Editing a nanobody against a DUF493 domain-containing protein

The target, a DUF493 domain-containing protein from Spirochaetota: MASDKPFGDAAIEFPVAFELRIIYTLASGATLEEDAMRILLASHAQPSRPMALPAPGVKYGRLSIPVTFNDSESMHAAYAALGALPCVKAVM

The starting nanobody, numbered sequentially rather than by an antibody scheme: QVQLQESGGGLVQAGGSLRLSCAASGTISNVNSTGWYRQAPGKERELVASILKSGSTLYADSVKGRFTISRDNAKNTVYLQMNSLKPEDTAVYYCAVIDVIYVGGPPIYFYWGQGTQVTVSS

Structure prediction before any mutation:
């Protein structure tokens, strides 16, 4: 269990359920919701219905996806693939 | 650091009810979700229920319709109402608070309680 990383990757227990959030450019994000769901399902995650979160202005959107991940490798792969989408500014 | 205190466990007859509480103390800066896990003797720990920051809830199939997770933000406390208890629900129940801190990847941090015993007699 012990880890020397400063951000506490010790004690991570899978499966884990949480809200994954994506910050993205609205102008190029017309398919983001569909692309994110495809990536999460391909990673064998268990996503639920995405929810658009309130965002000020007209440039960026915020998408929240409740998700369960079954293991660390799948979770990290999903984050990398989501972050590679052209419209995505951050995956949190 | 965050400390979690579970309470409300005990011995109960089958068909009975218990309400577990998970009270958080200390500094919590970015709670994303709170989950209840349980571990029966000789078995792996399993996820029972989660309540997310948005208020969305998730339940294991074995407890759907019998257990309800809820949150009181003013008290920094998450509850698990367990109704229609069965001997198969006997386990140590653990509360976990999940903190997600983005640093170029999915840094998921769990803060765990010490557990509370639930024993359901037939």
């Amino acid at each position: 269990m012990a880890s020397d990383k400063p951000f506490g990757d010790a004690a991570i227990e899978f499966p884990v359920a949480f809200e994954l959030r994506i910050i993205y450019t609205l102008a190029s994000g017309a398919t983001l919701e569909e692309d994110a769901m495809r990536i999460l399902l391909a990673s064998h995650a268990q996503p639920s219905r995405p929810m658009a979160l309130p965002a000020p202005g007209v440039k960026y959107g915020r998408l929240s996806i409740p998700v369960t991940f079954n293991d660390s490798e799948s979770m990290h792969a999903a984050y990398a693939a989501l972050g590679a989408l052209p419209c995505v500014k951050a995956v949190m | 650091q965050v400390q979690l205190q579970e309470s409300g466990g005990g011995l109960v007859q089958a068909g009975g009810s218990l309400r577990l509480s998970c009270a958080a103390s200390g500094t919590i800066s970015n709670v994303n979700s709170t989950g209840w896990y349980r571990q029966a003797p000789g078995k792996e720990r399993e996820l029972v229920a989660s309540i997310l920051k948005s208020g969305s809830t998730l339940y294991a199939d074995s407890v759907k319709g019998r257990f309800t997770i809820s949150r009181d933000n003013a008290k920094n406390t998450v509850y698990l109402q367990m109704n229609s208890l069965k001997p198969e629900d006997t386990a140590v129940y653990y509360c976990a608070v999940i903190d997600v801190i983005y640093v170029g990847g999915p840094p998921i941090y769990f803060y765990w309680g010490q557990g509370t015993q639930v024993t359901v007699s037939s």

Every structure and every change in binding described here is a computed prediction, not a measurement.

1. How does p.Asn32Thr/p.Ser33Thr change affinity for the target? It is predicted to lower it. Both CDR1 positions become beta-branched, but neither the starting design nor this mutant can be placed reliably on the target, so no contact explains the difference. The starting design remains the current lead.

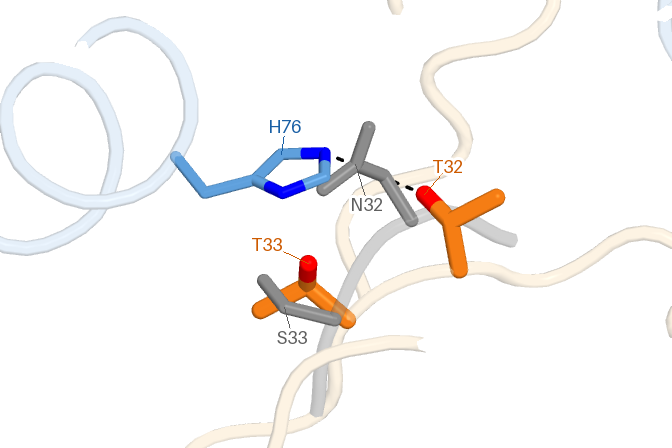
The p.Asn32Thr/p.Ser33Thr edits near target His76, with the old binder laid onto the new pose; old side chains are gray, new ones orange and target residues blue. Each close-up shows one of several predicted models, with close polar atoms joined by dashes; the text counts only contacts that most of the models share.

2. Could p.Ser50Thr cost the binder some of its grip on the target? Yes, the predicted grip loosens. The edit keeps a hydroxyl at this CDR2 position and adds a methyl group. With the binding mode uncertain both before and after, the cause is unclear, and Ser50 stays.

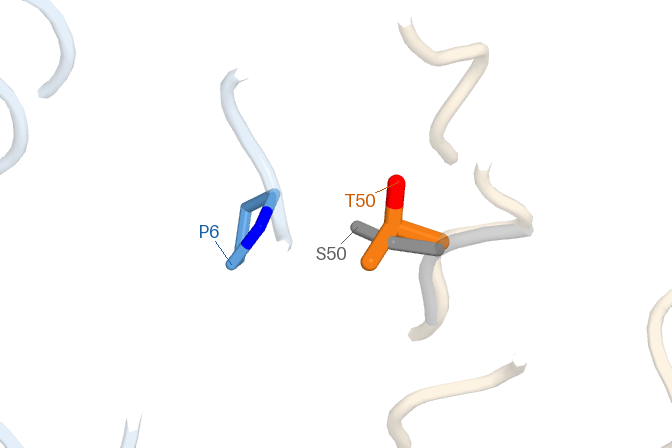
The p.Ser50Thr edit near target Pro6, with the old binder laid onto the new pose.

3. What does p.Ser50Arg/p.Leu52Arg do to binding? It weakens the modelled binding. Two long, positively charged side chains replace a small polar one and a hydrophobic one in CDR2. There is still no dependable pose to show whether charge or bulk is responsible, and neither edit is kept.

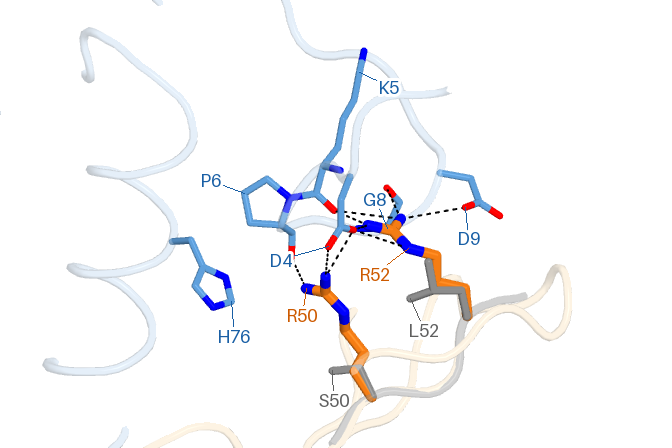
The p.Ser50Arg/p.Leu52Arg edits near target Asp4, Lys5, Asp9 and His76, with the old binder laid onto the new pose.

4. How does p.Ile108Leu change affinity for the target? It raises the predicted affinity, and this mutant becomes the current lead. The binder now takes a defined pose, with Leu108 of CDR3 resting against target Ile12, Val16, Phe18 and Met75. An aliphatic side chain suits that hydrophobic patch. Isoleucine is similarly greasy, so any advantage presumably lies in shape, although the earlier pose is too uncertain for a direct comparison.

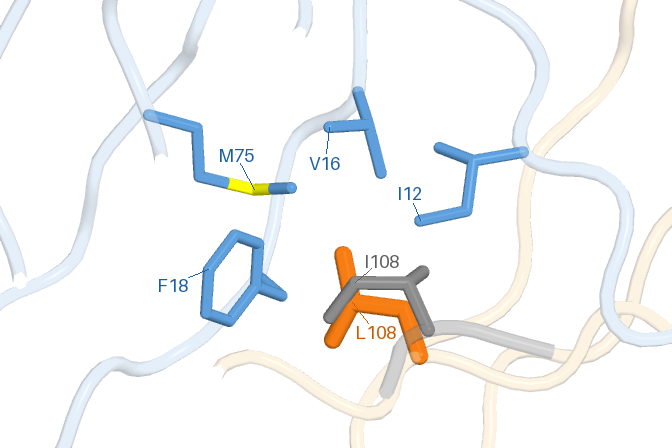
The p.Ile108Leu edit among target Ile12, Val16, Phe18 and Met75.

5. Could p.Leu52Phe cost the binder some of its grip? Yes, the grip is expected to loosen. In CDR2, leucine and phenylalanine both lie against target Ala17, Phe18, Glu19 and Pro66, so the ring finds no new partner. Meanwhile, in the binder's framework, Tyr37 loses its packing against target Glu13, and Leu47 its packing against target Pro15. Fitting the larger side chain may disturb those contacts in this setting. The current lead stands.

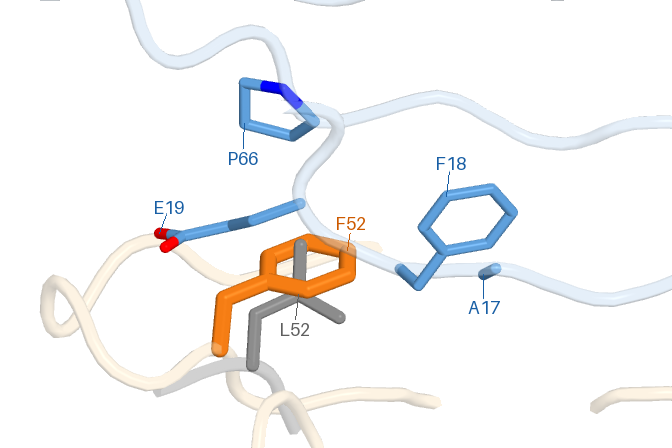
The p.Leu52Phe edit beside target Ala17, Phe18, Glu19 and Pro66.

6. What does p.Gly105Thr/p.Phe110Trp do to binding? It weakens predicted binding, and both CDR3 edits are dropped. Gly105 only grazes target Tyr79 and Val91, whereas Thr105 makes a backbone hydrogen bond to target His76. Trp110 covers the same target residues as Phe110: Ile12, Glu13 and Val16. Elsewhere, binder Ser54 comes away from target Met51, and binder Leu108 from target Val16. These losses may outweigh the new bond, but neither edit can be singled out.

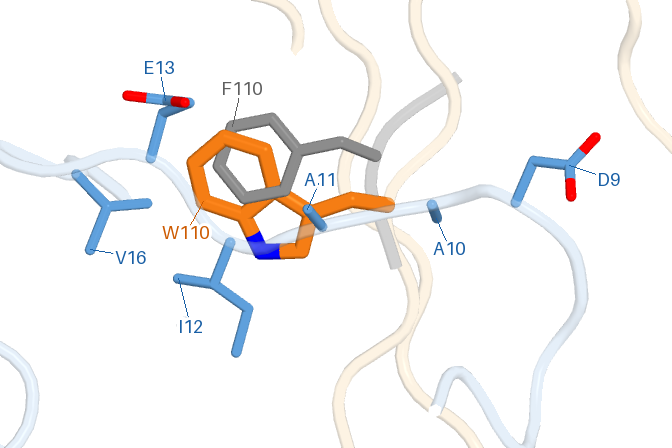
The p.Phe110Trp edit with nearby target residues, including Ile12, Glu13 and Val16.

7. How does p.Ile98Met/p.Gly105Tyr change affinity? The computed affinity falls sharply, and the current lead is retained. Both CDR3 positions start with only marginal contact, Ile98 with target Val16 and Ala17, and Gly105 with target Tyr79 and Val91. The mutant has no reliable pose at all. The loop may need glycine's backbone freedom or isoleucine's support, so light contact need not mean that a position is free to change.

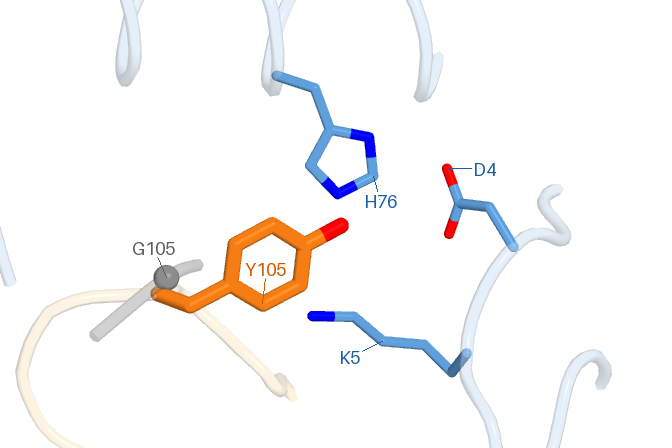
The p.Gly105Tyr edit shown with target Asp4, Lys5 and His76.

8. Could p.Leu52Tyr/p.Tyr111Asn cost the binder some of its grip? Yes, the modelled grip loosens greatly. In the current lead, Leu52 sits against target Ala17, Phe18, Glu19 and Pro66, while Tyr111 of CDR3 meets target Phe7. The edits put a larger, more polar side chain at the first site and remove an aromatic partner from the second. Either could explain why the binder no longer settles into a clear pose, and neither is kept.

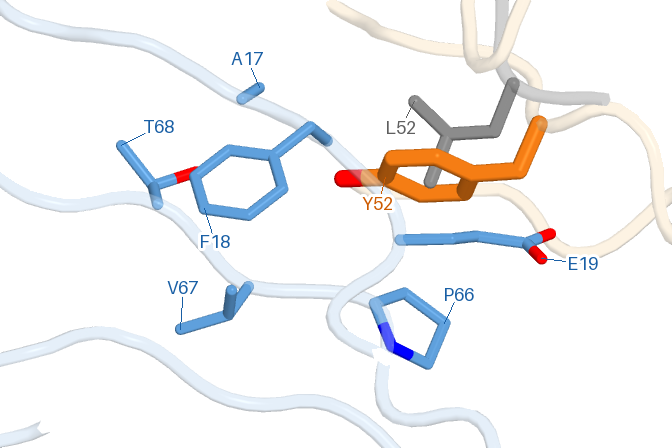
The p.Leu52Tyr edit shown with target Ala17 to Glu19 and Pro66 to Thr68.

9. What does p.Phe110Tyr do to binding? It is predicted to weaken it, so Phe110 stays. Tyrosine keeps the contacts with target Ile12 and Val16 but gives up Glu13. Binder Ile98 gains target Phe18, yet binder Ser54 loses target Met51, and binder Leu108 loses target Val16 and Met75. The only addition is a hydroxyl, which suggests that this largely hydrophobic site prefers a nonpolar ring.

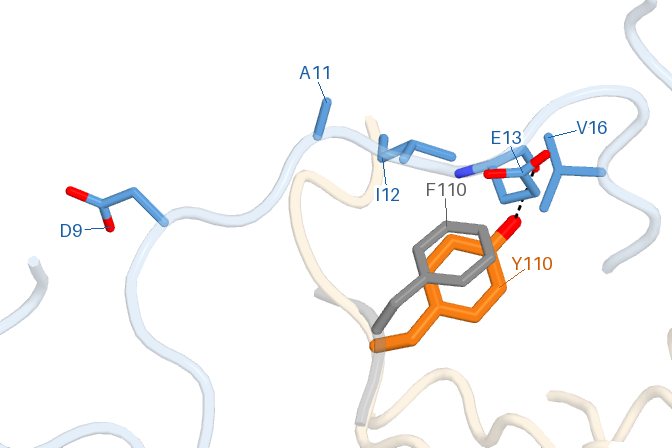
The p.Phe110Tyr edit near target Asp9, Ala11, Ile12, Glu13 and Val16.

10. How does p.Leu52Phe/p.Leu58Gln change affinity? It raises predicted affinity greatly, and this mutant becomes the current lead. Phe52 keeps leucine's partners, target Ala17, Phe18, Glu19 and Pro66. Also in CDR2, Leu58 hardly reaches target Ala17 and Thr68, whereas Gln58 hydrogen-bonds to target Ser48, Thr68 and the backbone of Gln46. The pose shifts, bringing binder Asn32 onto target Phe18 and binder Leu108 onto target Phe7. Binder Tyr37 leaves target Glu13, and binder Pro106 leaves target Met75 and His76. Since p.Leu52Phe alone is unfavorable in mutant 5, the gain points to Gln58, probably because its amide can both donate and accept hydrogen bonds at this polar patch. Whether Phe52 helps once Gln58 is present is untested.

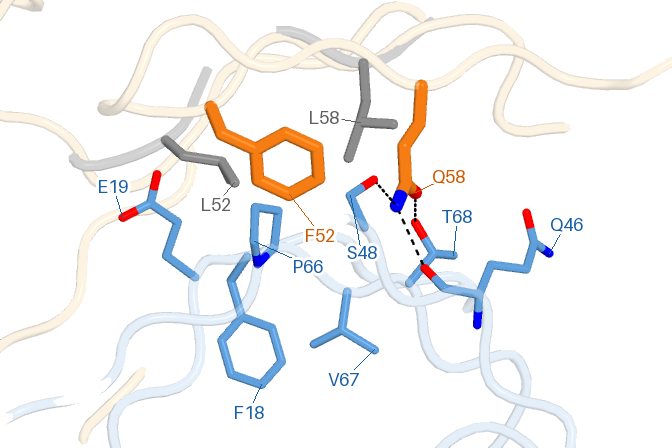
The p.Leu52Phe/p.Leu58Gln edits with target Phe18, Glu19, Gln46, Ser48, Pro66 and Thr68.

11. Could p.Ser33Phe/p.Thr57Gln cost the binder some of its grip? Yes, the predicted grip is far looser, and the current lead stands. Ser33 of CDR1 hydrogen-bonds to the backbone of target Ala17, while Thr57 of CDR2 just brushes target Ser48. After the edits, no trustworthy pose remains. A phenyl ring lacks serine's hydroxyl and may not fit so close to the target strand, making it the likelier culprit, though Gln57 could contribute.

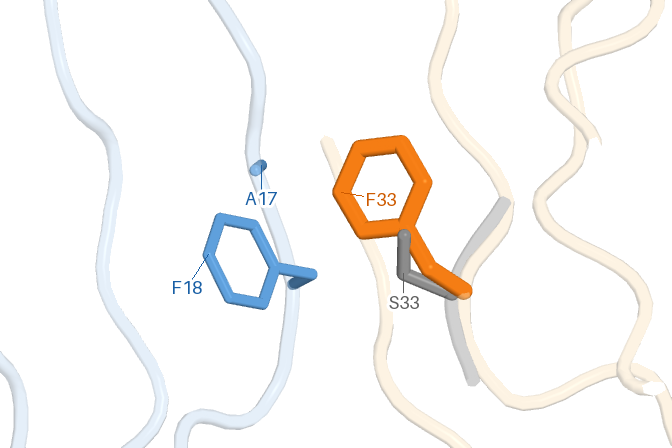
The p.Ser33Phe edit near target Ala17 and Phe18, with the mutant laid onto the earlier design's pose.

12. What does p.Tyr102Glu/p.Pro107Ile do to binding? It strengthens computed binding, and both CDR3 edits enter the current lead. Glu102 lies against target Met92 as tyrosine does, and Ile107, like proline, only skims target Pro6, Phe7 and Gly8. The new contact is elsewhere, between binder Val100 and target Phe18. The loop may settle differently, but the edited residues' own contacts do not explain the gain or show which edit supplies it.

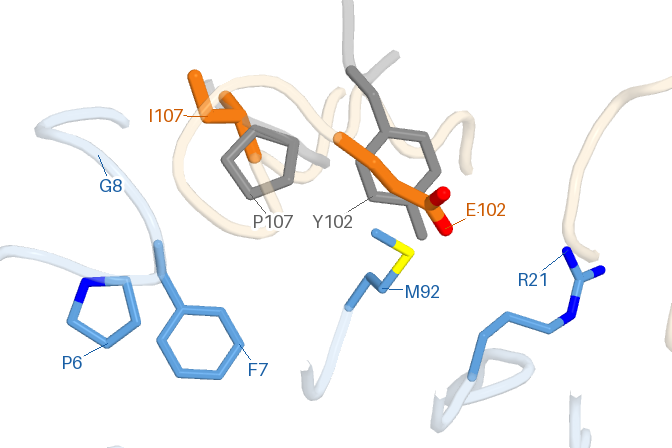
The p.Tyr102Glu/p.Pro107Ile edits with target Pro6, Phe7, Gly8, Arg21 and Met92.

13. How does p.Leu108Ile change affinity? It leaves predicted affinity about the same, and Leu108 is retained. Leucine touches target Phe7 and Phe18, while isoleucine touches target Ile12 and Phe18, and binder Glu102 gains a salt bridge to target Arg21. This edit reverses mutant 4 with no clear penalty. With the rest of the interface changed, either isomer apparently serves the hydrophobic patch.

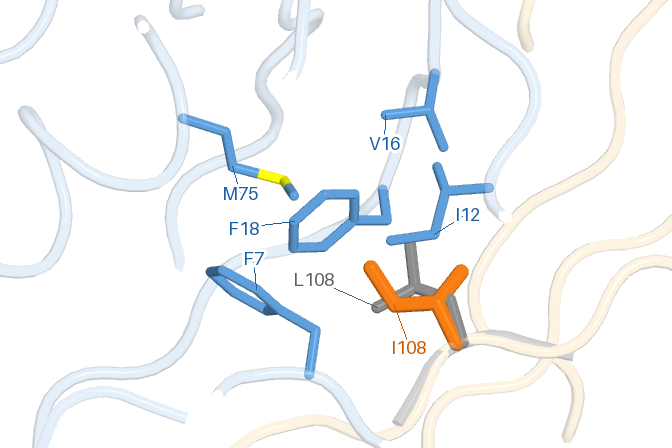
The p.Leu108Ile edit among target Phe7, Ile12, Val16, Phe18 and Met75.

14. Could p.Asn32Tyr/p.Phe52Lys cost the binder some of its grip? Yes, much of the modelled grip is lost, and both edits are dropped. Asn32 nestles against target Phe18 and Glu19 and hydrogen-bonds to the latter's backbone, while Phe52 covers target Ala17, Phe18, Glu19 and Pro66. The mutant cannot be placed with confidence. Tyrosine may be too large to reproduce that bond, and lysine may suit the mostly nonpolar surface poorly despite target Glu19. The two effects cannot be separated.

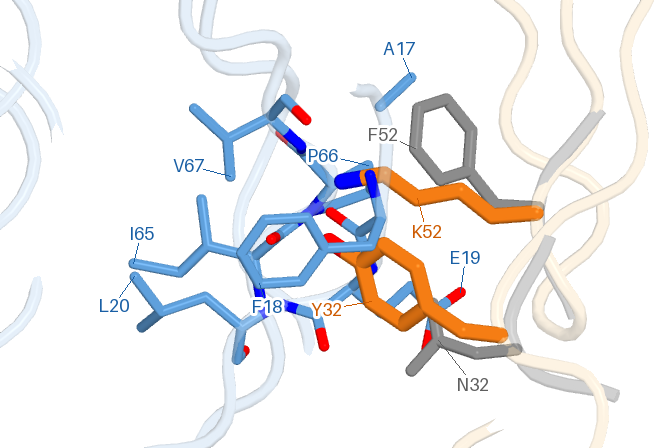
The p.Asn32Tyr/p.Phe52Lys edits near target Ala17 to Leu20 and Ile65 to Val67, with the mutant laid onto the earlier design's pose.

15. What does p.Ser54Thr/p.Phe110Tyr do to binding? It is expected to weaken it, and the current lead stays. In CDR2, Thr54 preserves serine's hydrogen bonds to target Glu19 and its contact with target Met51. It also packs against target Glu19, to which binder Lys53 gains a backbone hydrogen bond. Tyr110 keeps target Ile12 and Val16 but trades packing against target Glu13 for a bond to its backbone. Mutant 9 makes Tyr110 the likelier cause, and extra hydrogen bonds evidently do not guarantee a better prediction.

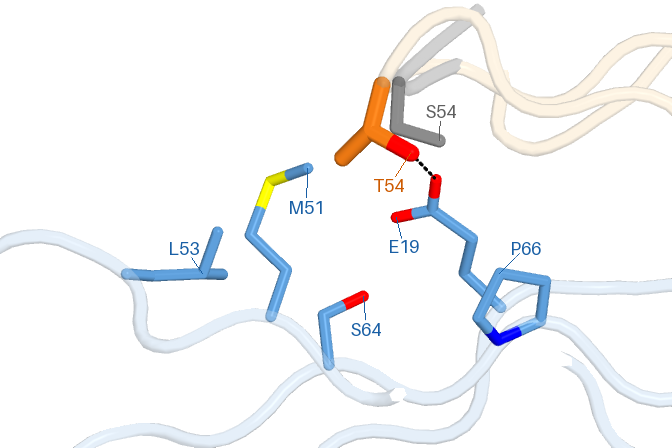
The p.Ser54Thr edit near target Glu19, Met51, Leu53, Ser64 and Pro66.

16. How does p.Ser33Tyr/p.Ser56Asn change affinity? It lowers predicted affinity sharply, and neither edit is kept. In the current lead, Ser33 bonds to the backbone of target Ala17, and Ser56 of CDR2 rests on target Pro66. The mutant's placement is uncertain. As in mutant 11, an aromatic residue at binder position 33 accompanies a lost pose, suggesting little room there, although each mutant carries a second edit.

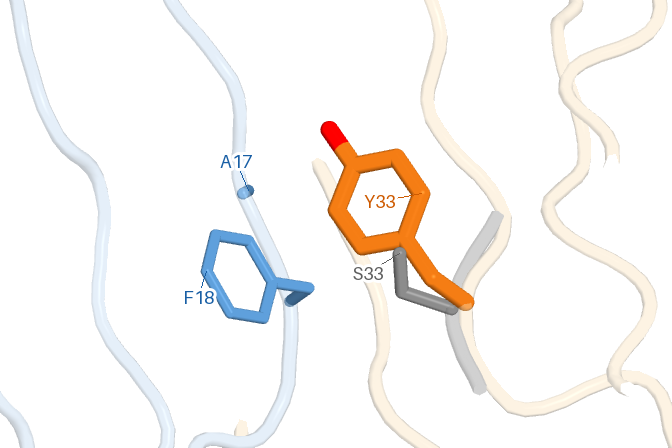
The p.Ser33Tyr edit near target Ala17 and Phe18, with the mutant laid onto the earlier design's pose.

The best design overall is mutant 12, which carries p.Leu52Phe/p.Leu58Gln/p.Tyr102Glu/p.Pro107Ile/p.Ile108Leu. It has a confidently modelled interface and is predicted to bind far better than the start.

Its sequence: QVQLQESGGGLVQAGGSLRLSCAASGTISNVNSTGWYRQAPGKERELVASIFKSGSTQYADSVKGRFTISRDNAKNTVYLQMNSLKPEDTAVYYCAVIDVIEVGGPILYFYWGQGTQVTVSS

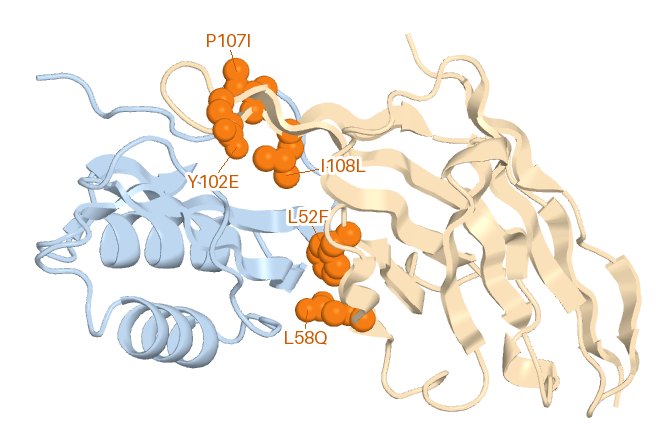
The whole final complex, with the target pale blue, the binder pale orange and side chains that differ from the start as orange spheres.

The predictions favor a binder that lines the target's Ala17 to Glu19 strand with compact polar side chains: Asn32, Ser33 and Ser54. Beside them, binder position 52 takes a hydrophobic residue that reaches target Pro66. The clearest gain comes from glutamine at binder position 58, alongside Phe52, where it hydrogen-bonds to target Gln46, Ser48 and Thr68.

In CDR3 they favor mostly nonpolar packing: Val100 against target Phe18; Pro106 against target Pro6, Phe7, Tyr79 and Met92; leucine or isoleucine at 108 against target Phe18; and Phe110 against target Ile12, Glu13 and Val16. Binder Glu102 and Ile107 are supported only as a pair. The binder's framework contributes Tyr37 and Leu47 at target Pro15, and Trp112 at target Glu13.

The predictions disfavor tyrosine at binder position 110, even when it adds a hydrogen bond. On the weaker evidence of paired edits, they also argue against aromatic bulk at binder positions 32 and 33, positive charge or tyrosine at 52, tryptophan at 110, and replacing Gly105 or Tyr111.